# Nanobody substitutions against a DUF1841 family protein

The target is a DUF1841 family protein from Pseudomonadota.

Target sequence: MNKYNPLKATEPEEWLACDESERMALINRFHLDSCADVPEGAENMHATVHLIVENQLAEGFESVSAAISKLVFQGMDRHEAIHAVGAVLSEEMFELYRGSNAQWDQNKYDKRLDKLSAMRWRKGKW

Starting nanobody, numbered sequentially along the chain: QVQLVESGGGLVQAGGSLRLSCAASGSIAYALLPGWYRQAPGKQRELVAAIIVDGSINYADSVKGRFTLSRDNAKNTVYLQMNSLKPEDTAVYYCNVFHTREYWGQGTQVTVSS

All structures and outcomes here come from computational prediction and assessment of the interface, not from measurement.

## I to L at position 52

In the binder's CDR2, I52 rests against target Y97. What does its isomer leucine do?

The design ties with the parent sequence in silico and is not kept. Leucine still meets target Y97, although binder L33, Y37 and N96 lose their contacts with that tyrosine, apparently at little net cost.

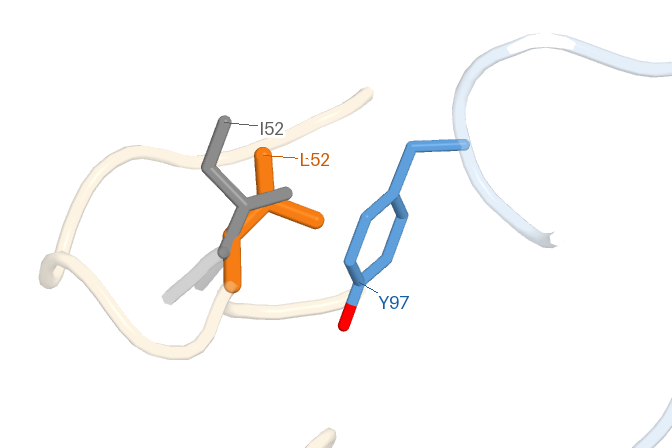
I to L at position 52 beside target Y97, with the old side chain gray, the new one orange and target residues blue. Each close-up shows one of several predicted models, with close polar atoms joined by dashes; the description keeps to bonds found in a majority of the models.

## E to W at position 102

Binder E102, in CDR3, touches target W104 and hydrogen-bonds to its backbone. How does tryptophan fare here?

It underperforms in silico, and no reliable binding pose emerges. The large ring may fit poorly where a polar group met the backbone.

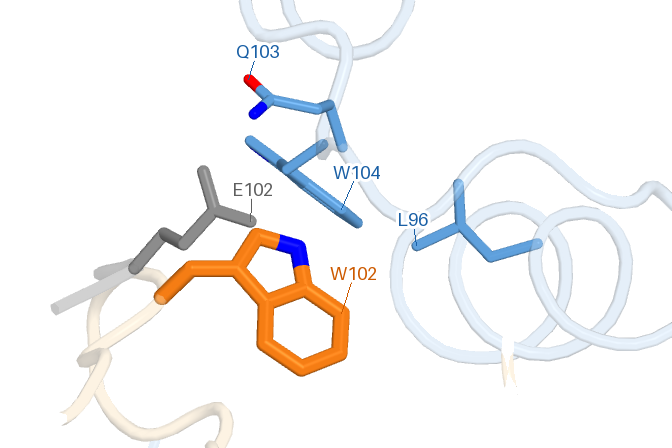
E to W at position 102, with target L96, Q103 and W104.

## T to I at position 100

In CDR3, binder T100 lies against target N55, E59 and F61 and makes a backbone hydrogen bond with Q56. What happens with isoleucine?

The parent sequence outperforms this design in silico. The new pose is uncertain, but isoleucine may be too bulky for this largely polar site.

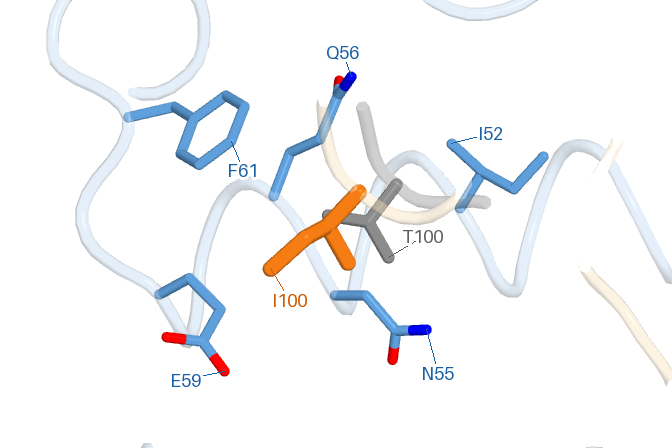
T to I at position 100, with target N55, Q56, E59 and F61.

## F to T at position 98, T to S at position 100, E to W at position 102

Binder F98 sits among target I52, L89, M93 and W104, while T100 meets the target's Q56 region and E102 its W104. What if all three CDR3 residues change?

The design underperforms in silico and cannot be placed reliably. Losing the phenyl ring may matter, but tryptophan at position 102 is already unfavorable alone.

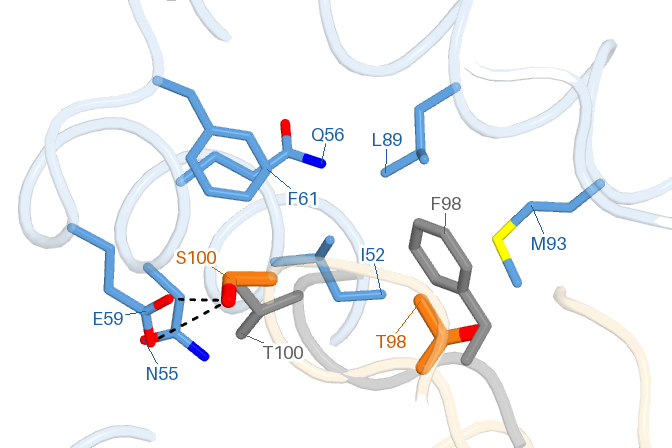
F to T at position 98 and T to S at position 100, with target I52, Q56, F61 and M93.

## L to F at position 33, F to L at position 98, T to V at position 100

Binder L33, in CDR1, touches target M93 and Y97. F98 also meets target M93, and T100 meets target F61. How do three hydrophobic replacements fare?

Together they underperform in silico, leaving the pose unresolved. Shape may matter as much as hydrophobicity, though the individual effects cannot be separated here.

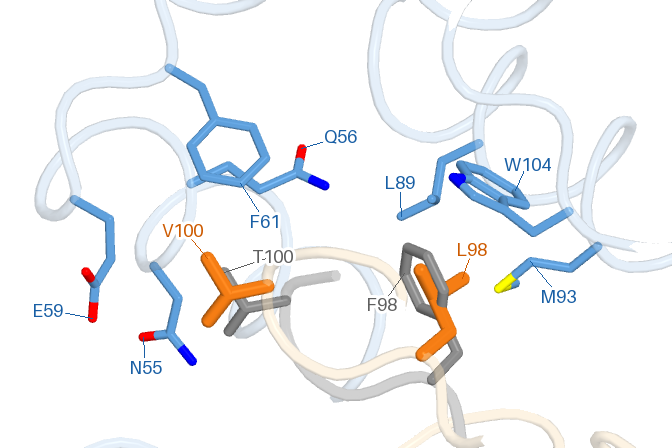
F to L at position 98 and T to V at position 100, with target Q56, F61, L89 and M93.

## Y to N at position 30, L to F at positions 32 and 33

Binder Y30 covers target E20, S21, M24 and L51. L32 touches target T48, I52 and M93, and L33 reaches target Y97. What follows from reshaping CDR1?

In silico, the design underperforms. With no dependable pose, lost ring contacts and crowding by the phenylalanines are only possible explanations.

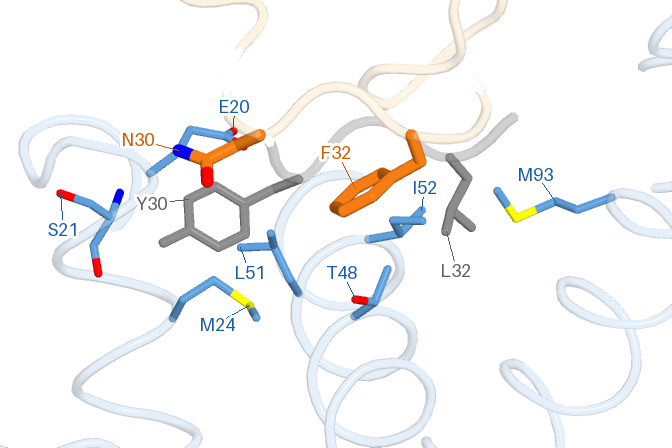
Y to N at position 30 and L to F at position 32, with target E20, M24, T48 and I52.

## L to I at position 33

Binder L33 contacts target M93 and Y97, with a backbone hydrogen bond to the latter. Does moving its side-chain branch matter?

Performance in silico is about unchanged, and the parent sequence stays. Isoleucine keeps those contacts and adds target L96, while binder N96 loses its hydrogen bond to target Y97. The changes may offset each other.

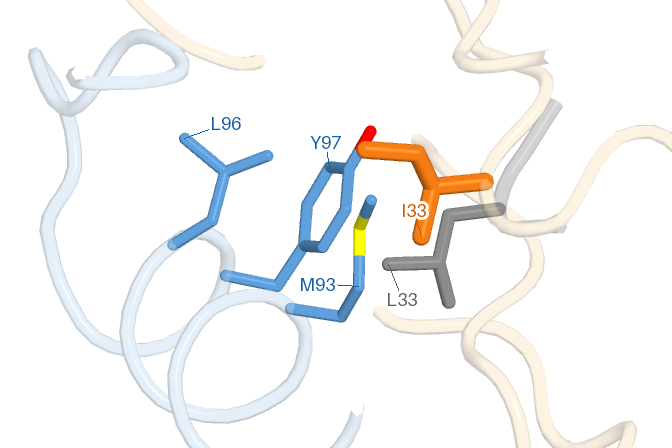
L to I at position 33, with target M93, L96 and Y97.

## Y to D at position 30, L to F at position 33, F to N at position 98

Binder Y30 lies against target E20 and M24, while L33 and F98 share target M93. What if two rings become polar groups and the leucine becomes aromatic?

This combination underperforms in silico and gives no trustworthy pose. Aspartate might repel target E20, and asparagine seems ill suited to a hydrophobic patch.

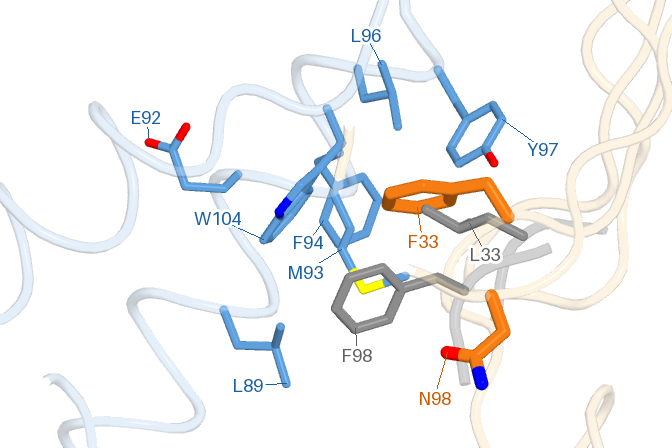
L to F at position 33 and F to N at position 98, overlaid on the parent sequence's pose, with target L89, M93, Y97 and W104.

## F to L at position 98

The ring of binder F98 contacts target I52, L89, M93 and W104. What does leucine alone do?

It underperforms the parent sequence in silico. No pose is well supported, but the result suggests that this patch needs the reach or flat face of phenylalanine.

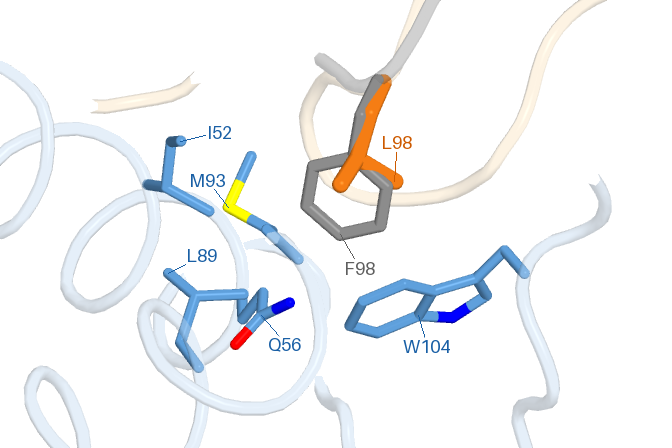
F to L at position 98, with target I52, L89, M93 and W104.

## Y to S at position 30, L to A at position 32, F to S at position 98

Between them, these binder residues cover target M24, L51, I52, L89 and M93. How do smaller side chains compare?

The design underperforms in silico, with its placement uncertain. Removing so much nonpolar surface probably leaves too little to hold against the target's helices.

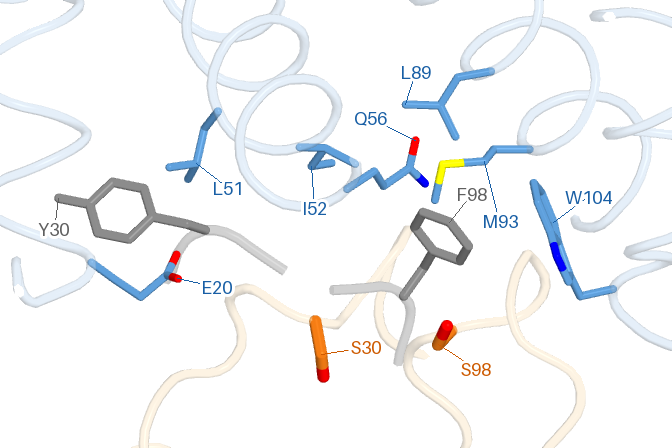
Y to S at position 30 and F to S at position 98, overlaid on the parent sequence's pose, with target E20, L51, L89 and M93.

## E to A at position 102

Binder E102 both touches target W104 and hydrogen-bonds to its backbone. What comes of trimming it to alanine?

Alanine underperforms in silico and yields no reliable pose. Since tryptophan does likewise, bulk alone is an unlikely explanation, and the position may prefer a polar side chain.

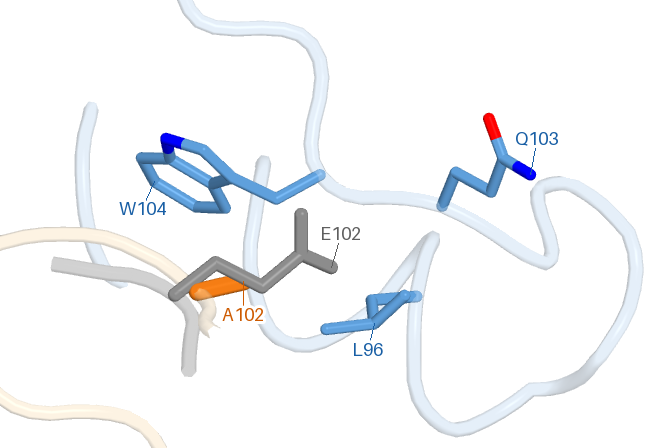
E to A at position 102, with target L96, Q103 and W104.

## H to K at position 99

In CDR3, binder H99 rests on target E20 and hydrogen-bonds to it. How does lysine compare?

This design outperforms the parent sequence in silico and replaces it. K99 forms a salt bridge with target E20, probably helped by a positive charge that histidine usually lacks at neutral pH. The gain comes although binder L33 and N96 lose hydrogen bonds to target Y97, and binder Y37 no longer touches it.

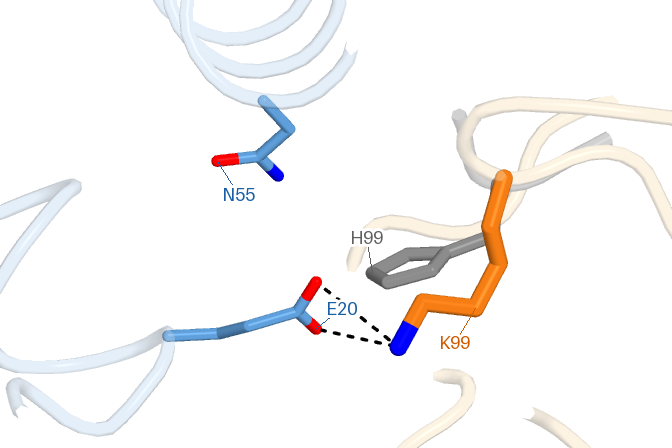
H to K at position 99, with target E20 and N55.

## T to V at position 100

Binder T100 now touches target N55, Q56, E59 and F61, with a backbone hydrogen bond to Q56 and another hydrogen bond to E59. What if a methyl replaces its hydroxyl?

The two designs are about level in silico, so threonine stays. Valine retains everything except the bond to target E59, suggesting that size matters more than the hydroxyl.

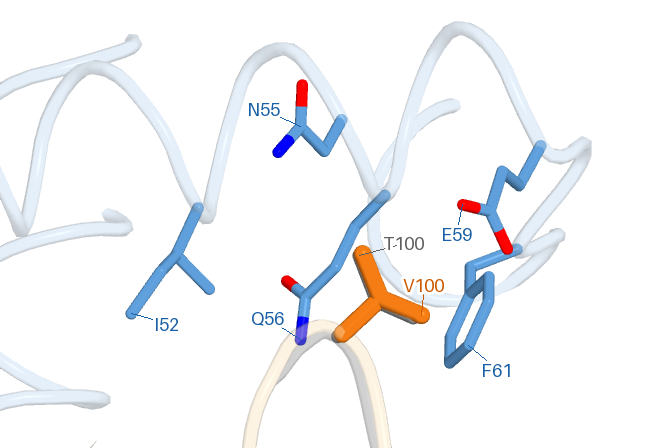
T to V at position 100, with target N55, Q56, E59 and F61.

## T to R at position 100

The contacts of binder T100 include the acidic target E59. What does positively charged arginine do there?

It underperforms by a wide margin in silico, and its pose is unresolved. As with isoleucine, the site may lack room for a longer side chain, whatever its charge.

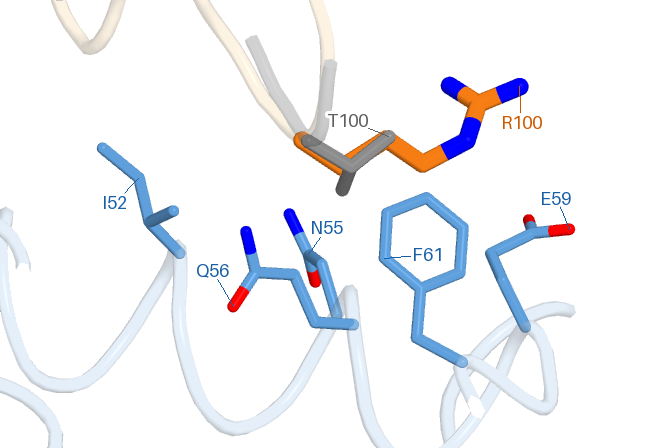
T to R at position 100, with target N55, Q56, E59 and F61.

## I to L at position 52, S to R at position 56, E to S at position 102

Binder I52 touches target Y97, S56 in CDR2 has no consistent partner, and E102 bonds to the backbone of target W104. How does this trio fare?

The design outperforms in silico and becomes the parent sequence. L52 keeps target Y97, R56 finds no lasting contact, and S102 touches target W104 without the hydrogen bond. These contacts do not explain the gain, and no single substitution can take the credit.

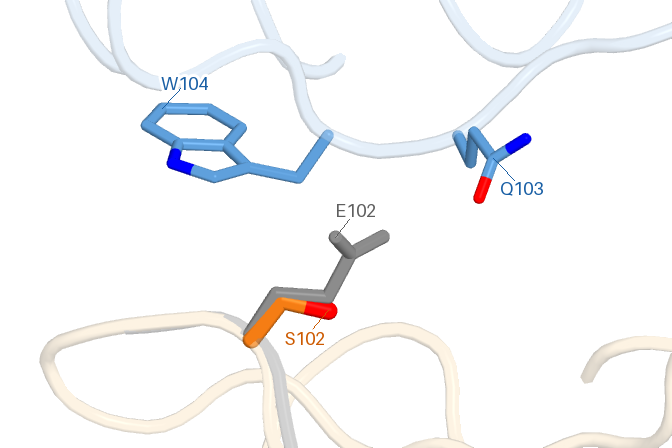
E to S at position 102, with target Q103 and W104.

## P to S at position 34

Binder P34, in CDR1, makes no consistent contact with the target. Does serine change anything?

In silico it greatly outperforms the parent sequence and is carried forward. S34 has no lasting contact either, but the pose shifts. Binder L32 gains target L89, framework R45 reaches target A102, and framework Y37 moves its hydrogen bond from the backbone of target A102 to that of L96. Removing proline's rigid ring may let the binder settle differently.

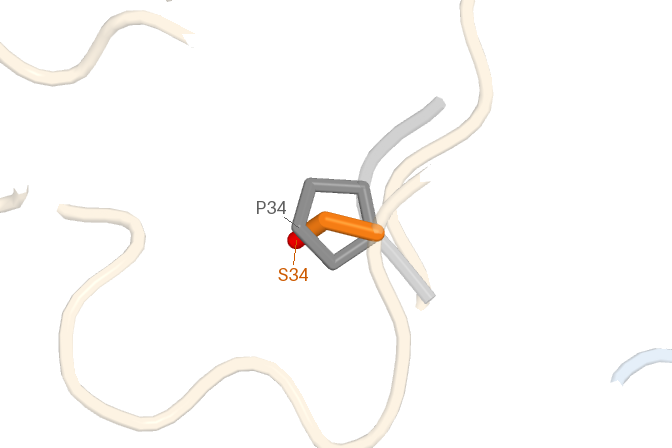
P to S at position 34, with no target residue close enough to draw.

## Y to W at position 30, A to G at position 50, L to Y at position 52

Binder Y30 covers target E20, S21, M24 and L51. In CDR2, A50 touches target Y97, and L52 now meets target M45, M93, F94 and Y97. What do two larger residues and a glycine bring?

The design underperforms in silico and is set aside. W30 keeps the same partners, but G50 only grazes target Y97 and Y52 loses target F94. Binder Y37 loses its bond to target L96, and R45 its contact with target A102. A poorer CDR2 fit is plausible, though no substitution is isolated.

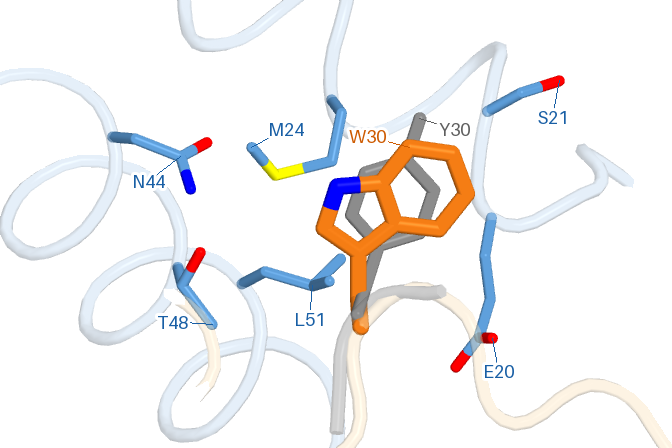
Y to W at position 30, with target E20, S21, M24 and L51.

## The final design and what the target wants

The best design combines P to S at position 34, I to L at position 52, S to R at position 56, H to K at position 99 and E to S at position 102. It far outperforms the start in silico, with a confidently predicted interface.

Final sequence: QVQLVESGGGLVQAGGSLRLSCAASGSIAYALLSGWYRQAPGKQRELVAAILVDGRINYADSVKGRFTLSRDNAKNTVYLQMNSLKPEDTAVYYCNVFKTRSYWGQGTQVTVSS

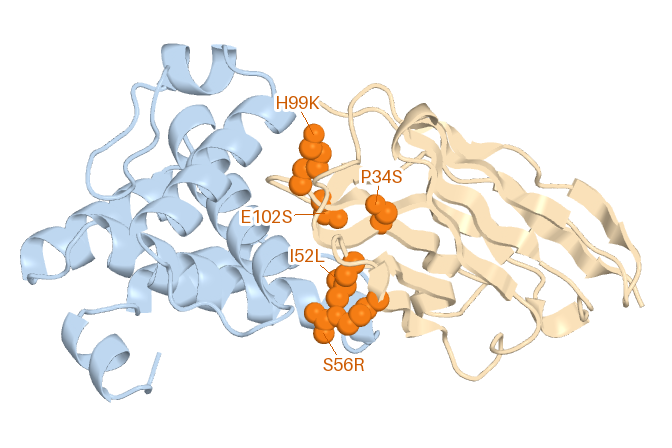
The final complex, with the target pale blue, the binder pale orange and side chains that differ from the start as orange spheres.

The predictions favor a largely hydrophobic face against the target's helices. Binder Y30 covers target M24 and L51, aliphatic residues at positions 32, 33 and 52 gather around target M93, and A50 and N58 meet target Y97. Phenylalanine is preferred over leucine at position 98, against target L89, M93 and W104.

Around this core, they favor lysine at position 99 opposite target E20, a compact threonine or valine at 100, and probably a polar residue at 102. Serine is strongly preferred over proline at 34, even without direct contact.

The predictions argue against isoleucine or arginine at position 100, alanine or tryptophan at 102, and resizing several core side chains at once.